Target: N-acetyltransferase domain-containing protein from Actinomycetes (possibly a single domain): MPQPVLRTARLIMQPLDESHVDLELALDTDPEVMQYVGGPAVDGAAVRRSHERRIALARQVDGLGFWMAFTHPEPSETTGEPVGLLMLPPAHGPDQPDDPRVADLGYRLARSAWGHGYAREAVTALLAHALETVGQTRVIAQTRSDNDRSRRLLEDVGLRYVRTFRSLDDPTDGPPDVEYEITADHRRHG

Starting binder: MRRYSRRERLYLRLFRRARVLAEGYADYEDLAEALAELFSPEEFRAFRASSYWRLFYRAFISVAP

Predicted structure:
């Protein structure tokens, strides 16, 4: 099934398409947005390759993929203000062994959108979509252990800590990564 | 200072080479084909089965919290 538009009280989350590439550029080149994910992209060609990978992946999967979020437009406008990129691809490649339908949650918000609860609102909509509409059994998320804002958000929306680990390319002096998860069963009962 | 096992050192080399190669691809299937030709089948199979492959795949599809 194609990705649907997802609507919340304050947001319209549109499936990522070619019209969003300049917004992805603004996000991926912002040092504050990218501080916990390897720093800003080096140039626009790198961002366009990432955009193309996101679009290609979304065409190959059912209901998962990437969205660009906007606020609801004013009556005189056709598009609201950009909020950020929301990510929900499969947690594995198509050529991997069978697995129990696991999605990988990510998000990047424009700095102008921080502090309004938009990430929590968008992520809540993604979790409902993944677990109730698409029928995924699990959603995971990974972040740096010192990204306190993201960790609090993940816990607030119901994900539970699973493990601490280090990226292969990580020097020993930096903080490790953490993984969180939520399952369809746990969400209904807990 | 982090110390790497012999196997981890192998996976780090494969990971770094895979990242460089990936810069030229937008399609995962094309990249996977190219990687299969670049590495020995045994090394590639072992790397693909490791948790380090998942980190590589996640970076390639541009997912981050």
């Amino acid at each position: 099934m194609p990705q649907p538009v997802l609507r919340t009280a304050r947001l319209i989350m549109q499936p990522l398409d070619e019209s969003h590439v300049d917004l992805e550029l603004a996000l991926d080149t912002d040092p504050e947005v990218m501080q916990y994910v390897g720093g800003p992209a080096v140039d626009g060609a790198a961002v366009r390759r990432s955009h193309e990978r996101r679009i290609a992946l979304a065409r190959q999967v059912d209901g998962l993929g990437f969205w660009m979020a906007f606020t609801h437009p004013e009556p005189s406008e056709t598009t609201g203000e950009p909020v950020g990129l929301l990510m929900l691809p499969p947690a594995h490649g198509p050529d991997q062994p069978d697995d129990p339908r696991v999605a990988d949650l990510g998000y990047r918000l424009a700095r102008s959108a921080w502090g309004h609860g938009y990430a929590r609102e968008a992520v809540t909509a993604l979790l409902a979509h993944a677990l109730e509409t698409v029928g995924q059994t699990r959603v995971i998320a990974q972040t740096r252990s010192d990204n306190d804002r993201s960790r609090r958000l993940l816990e607030d929306v119901g994900l539970r800590y699973v493990r601490t680990f280090r990226s292969l390319d990580d020097p020993t002096d930096g903080p490790p990564d953490v993984e969180y998860e939520i399952t369809a069963d746990h969400r209904r009962h807990g | 200072m982090r110390r790497y096992s012999r196997r981890e050192r192998l996976y780090l080399r494969l990971f770094r080479r895979a990242r460089v190669l990936a810069e030229g691809y937008a399609d995962y299937e094309d990249l996977a084909e190219a990687l299969a030709e670049l590495f020995s089948p045994e090394e590639f199979r072992a790397f693909r089965a490791s948790s380090y492959w998942r980190l590589f795949y996640r970076a390639f599809i541009s997912v981050a919290p």

All structures and outcomes here were computed, and none was tested experimentally.

## Mutant 1

E23Y, Y52K and F60A replaced binder residues that grazed target R49 and R53, packed against target L168, and lay against target R53, respectively. Together they weakened the predicted interaction. No reliable pose emerged, but losing aromatic packing may have contributed.

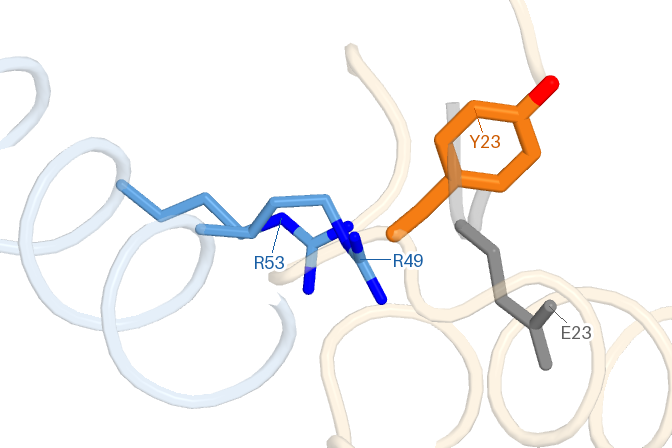
E23Y laid onto the earlier pose near target R49 and R53, with the old side chain gray, the new one orange and the target blue. In every panel, a dashed line is a polar contact in that particular model; the text goes by what most predictions agree on, which may be fewer bonds.

## Mutant 2

R54S removed an arginine that paired with target E179 but sat near target R163. I61L altered packing against target L57 and P89, and P65I replaced a terminal proline on target Q142 and T143. With these, predicted binding improved, making this the current lead.

Binder S54 hydrogen-bonded to target H92, L61 added contacts with target R53 and R54, and I65 reached target G106, Y107 and L154. Fuller hydrophobic packing and less charge repulsion may both have helped.

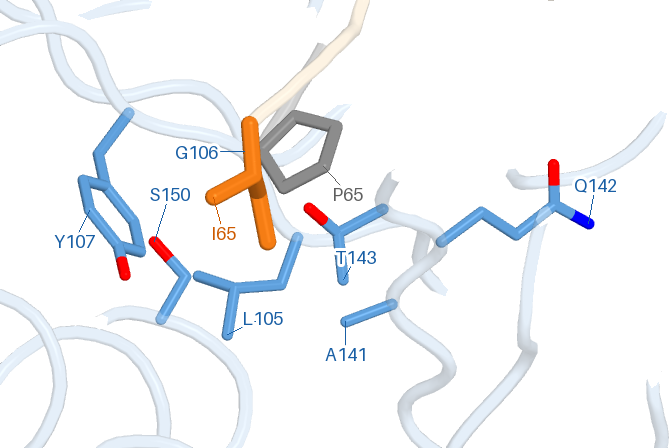
P65I with target G106, Y107, Q142 and T143.

## Mutant 3

F15L shrank a helix 1 residue resting on target L168 and D169, while A49V changed one without steady contact. The binder ended up binding worse in the model. Its placement was uncertain, though leucine may have covered that target loop less well.

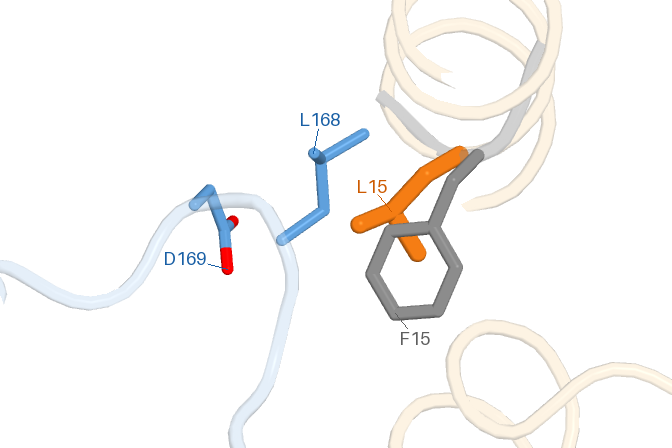
F15L beside target L168 and D169.

## Mutant 4

Y52F, S54T and R58L changed helix 4 residues touching target L168, H92, and D104 and Q142, respectively. The set greatly weakened the predicted interaction and gave no dependable pose. Leucine cannot form the arginine's salt bridge to D104, one plausible cost.

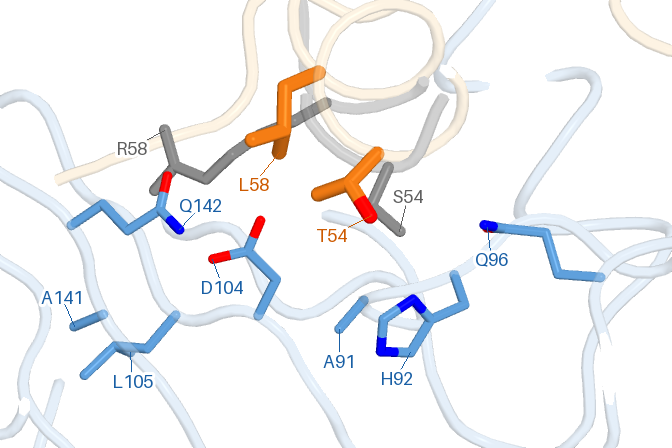
S54T and R58L laid onto the earlier pose near target H92, D104 and Q142.

## Mutant 5

Y4Q and A22F replaced residues hydrogen-bonded to the target's L168 backbone and R53, respectively. With this pair, predicted binding weakened. The model could not place the binder confidently, leaving the cause unclear.

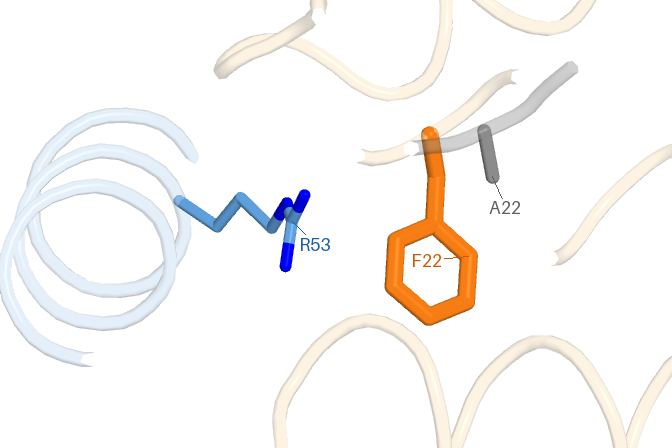
A22F beside target R53.

## Mutant 6

R19Y removed a salt bridge to target D169, and V63H replaced a valine nestled against target F66, M87 and P89. The binder came out binding worse in the prediction. Y19 made no steady contact, while H63 left F66 and hydrogen-bonded to the target's D104 backbone. A polar ring probably suited this greasy patch poorly, though the lost bridge may also have mattered.

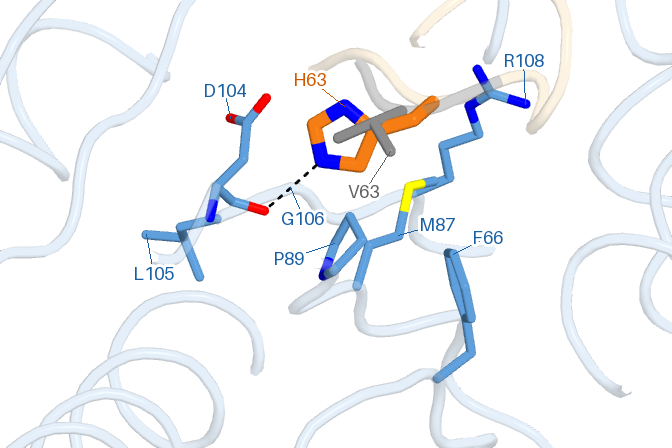
V63H among target F66, M87, P89 and D104.

## Mutant 7

F15L and F60V trimmed rings lying on target L168/D169 and R53, and A64V enlarged an alanine that touched target V37 and shared a backbone hydrogen bond with target Y107. These sharply weakened the predicted interaction. No trustworthy pose remained, so lost packing and crowding of the binder's tail were only possibilities.

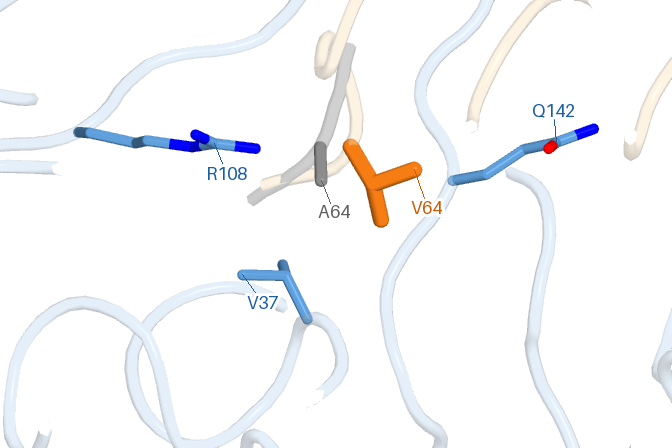
A64V near target V37, R108 and Q142.

## Mutant 8

S54T and A64I put branched side chains where the binder met target H92 and target V37/Y107. With both, predicted binding weakened, and the pose was unresolved. Either site may have lacked room.

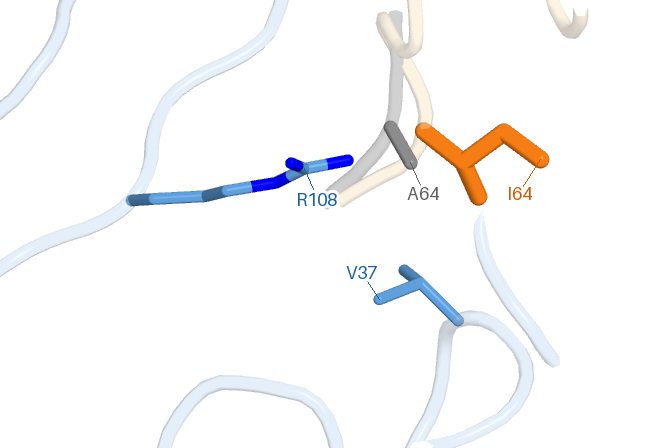
A64I near target V37 and R108.

## Mutant 9

Y28W replaced a tyrosine on target P94 and D95. S62G and A64G removed side chains that hydrogen-bonded to target S50 and touched target V37, respectively. The binder ended up with better predicted binding and became the current lead.

W28 only brushed target H92, but the glycines kept their backbone hydrogen bonds to target R54, R108 and Y107. Binder R48 also gained a salt bridge to target D98. Glycine may have let the tail settle more comfortably, although no mutation was tested alone.

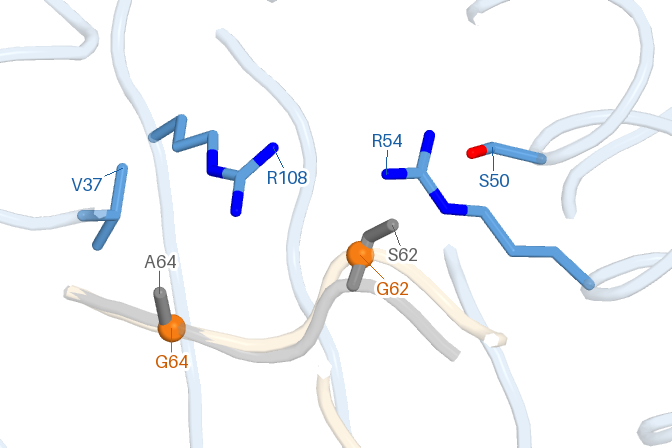
A64G and S62G with target V37, S50, R54 and R108.

## Mutant 10

Y4L, F60G and I65K changed residues packed against target L168, R53, and the G106/Y107/T143/L154 pocket, respectively. They severely weakened the predicted interaction. No convincing pose was found, but a charged lysine would plausibly fit that partly hydrophobic pocket badly.

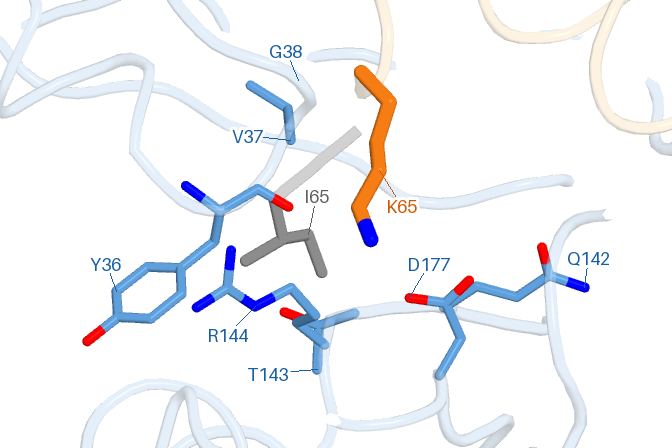
I65K laid onto the earlier pose near target Y36, V37, Q142 and T143.

## Mutant 11

G62F added a ring where the binder's backbone bonded to target R54 and R108, and V63A shortened the residue on target F66 and M87. With these, predicted binding weakened greatly. F62 took over the hydrophobic patch, A63 moved toward target S50, and G64 lost its bond to target Y107. The ring appeared to pull the tail out of register.

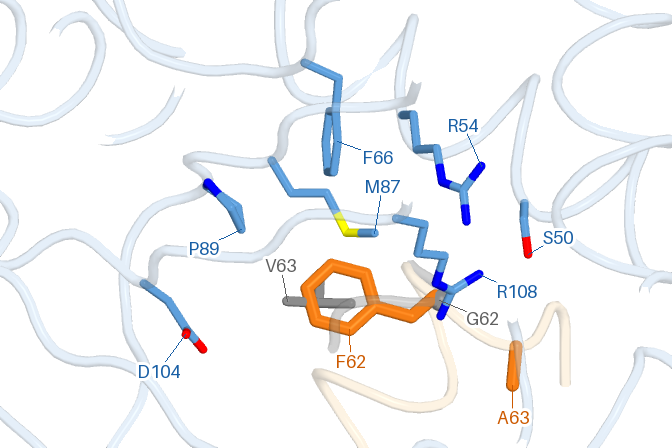
G62F and V63A among target S50, R54, F66, M87 and P89.

## Mutant 12

M1D changed a residue with no steady contact, L61Y one packed against target R53, L57, F66 and P89, and G64Y the glycine bonded to target Y107. The binder ended up binding far worse in the model. Y61 lost F66 and P89, Y64 touched target V37 but lost the Y107 bond, and I65 lost its bond to target T143. The tyrosines were probably too bulky.

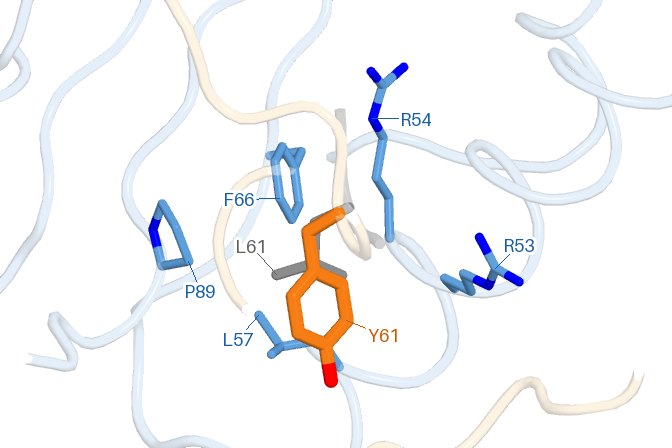
L61Y with target R53, L57, F66 and P89.

## Mutant 13

L55Y replaced a leucine on target S167, and Y57L a tyrosine that packed against target P90 and H92 and hydrogen-bonded to the P90 backbone. The pair markedly weakened the predicted interaction. Y55 gained contacts with target L168 and D169, but binder L57 kept only H92. Losing the tyrosine's hold on P90 may have outweighed those gains.

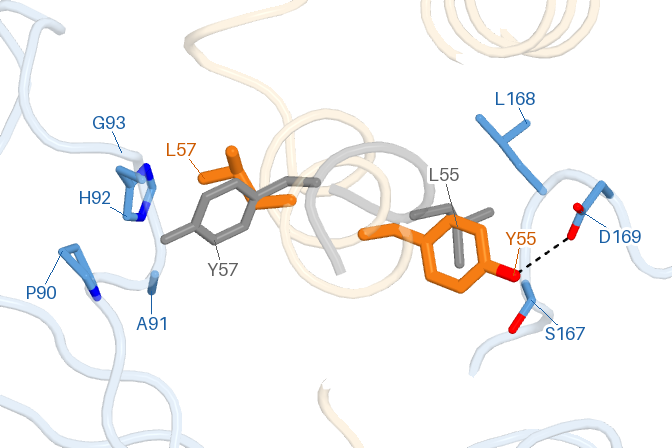
L55Y and Y57L with target P90, H92, S167, L168 and D169.

## Mutant 14

R2Y, F15D and R58F changed residues that skimmed target T172, rested on target D169, and bound target D104 and Q142, respectively. With these, predicted binding weakened. Y2 packed on T172, D15 on target L168, and F58 on D104 without a salt bridge. The tail also lost backbone bonds to target Y107 and T143. Poorer charge matching was a likely contributor.

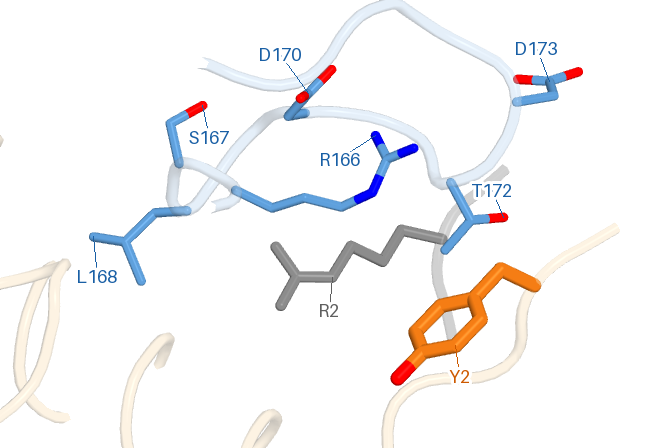
R2Y near target R166, D170 and T172.

## Mutant 15

F60V, V63I and I65V altered the residues on target R53, on target F66/M87, and in the pocket by target L154. The binder came out with weaker predicted binding. V60 kept R53, I63 added target P89, and V65 traded L154 for target S150 and N147. Binder R48 lost its bridge to target D98. With gains and losses mixed, the contacts gave no clear explanation.

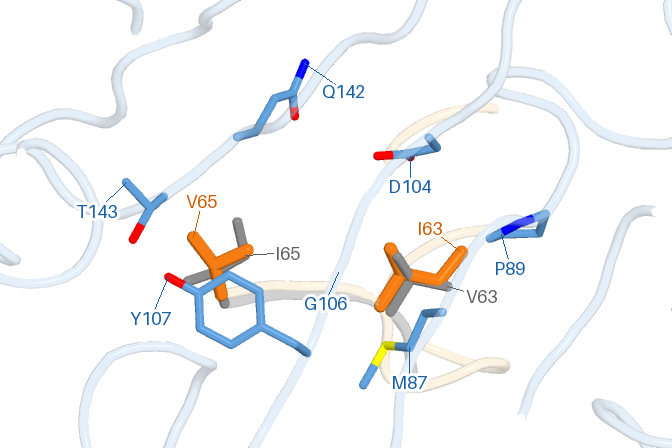
I65V and V63I with target M87, P89, G106, Y107 and T143.

## Mutant 16

D27N changed a hydrogen-bond partner of target Q60, R58E reversed the charge facing target D104, and L61I reshaped the residue on target R53, L57, F66 and P89. These greatly weakened the predicted interaction. N27 hardly reached Q60, E58 sat close to D104, and I61 lost R53 and F66. Repulsion between the acids probably compounded the looser packing.

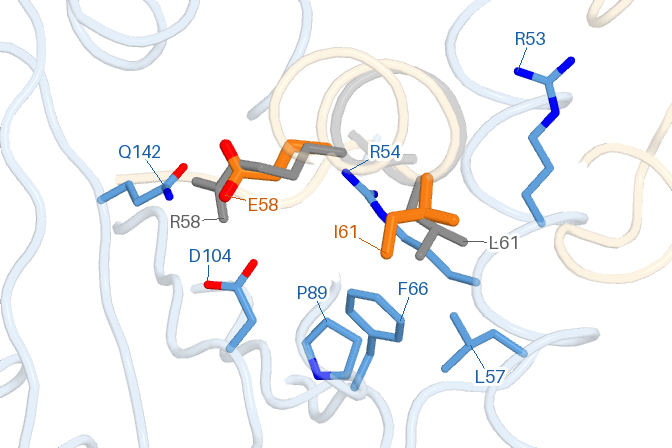
L61I and R58E with target R53, L57, F66, P89 and D104.

## Mutant 17

A26T enlarged a loop residue that only grazed target E52, R53 and A56, and Y52L replaced the tyrosine on target L168. With both, predicted binding improved, and this became the current lead. T26 packed against E52 and R53, while binder L52 stayed on L168 and binder Y11 joined it. Threonine may have filled a gap, and leucine may have fitted L168 more snugly.

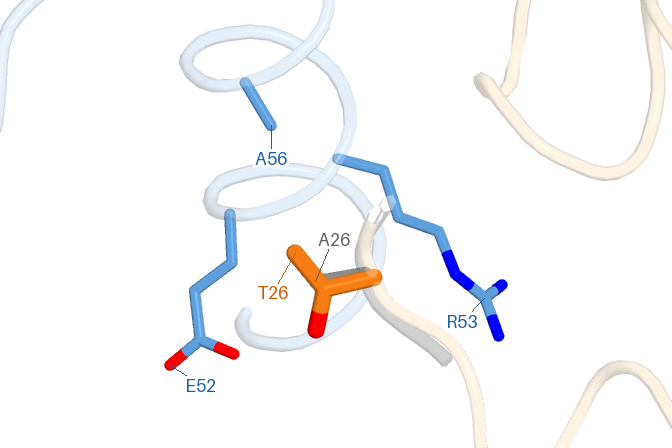
A26T beside target E52, R53 and A56.

## Mutant 18

L55K replaced a leucine now resting on target D169, and V63L lengthened the residue on target F66, M87 and P89. The binder ended up binding better in the prediction, so both were kept. K55 formed salt bridges with target D169 and D170. L63 retained its packing, and it and G64 gained backbone bonds to target R108. Matching the acidic loop and seating the tail better could each have helped.

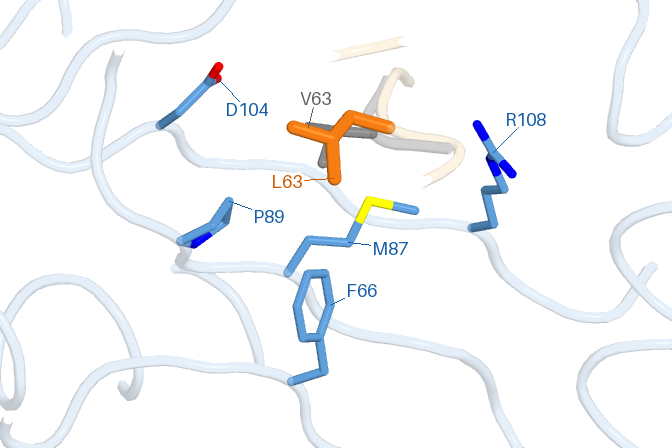
V63L among target F66, M87, P89 and R108.

## What the predictions favored

Mutant 18 was the best design, with a confident modelled interface and far better predicted binding than the start. It carried A26T, Y28W, Y52L, R54S, L55K, I61L, S62G, V63L, A64G and P65I.

Final binder: MRRYSRRERLYLRLFRRARVLAEGYTDWEDLAEALAELFSPEEFRAFRASSLWSKFYRAFLGLGI

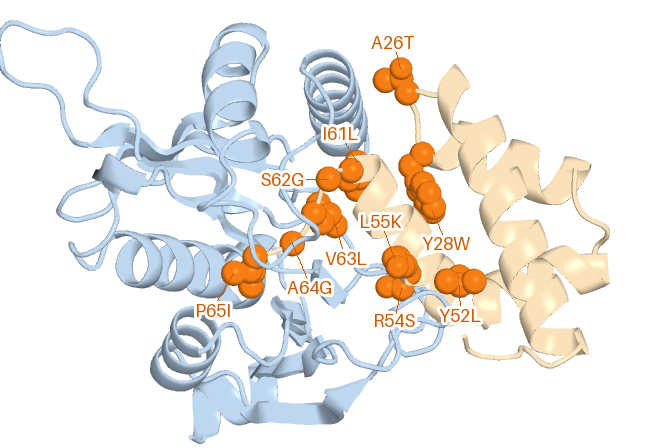
The final complex, with the target pale blue, the binder pale orange and changed side chains as orange spheres.

Binder helix 4 and the tail carried most of the interface. Although mutations always came in groups, the predictions favored leucines at binder positions 61 and 63 for the target's L57/F66/M87/P89 surface, and isoleucine at 65 to reach target L154. Glycines at binder 62 and 64 suited a tail held by backbone hydrogen bonds.

Positive charge was favored opposite target acids: binder R58 at D104, K55 at D169 and D170, and R48 at D98. The best design also placed binder S54 and Y57 on the target's P90–H92 loop, F60 and T26 on target R53, and L52 on target L168.

The predictions disfavored mutants that added bulk at binder 62 or 64, put an aromatic at 61, placed polar residues at 63 or 65, or gave up F15, Y57, R58 or F60.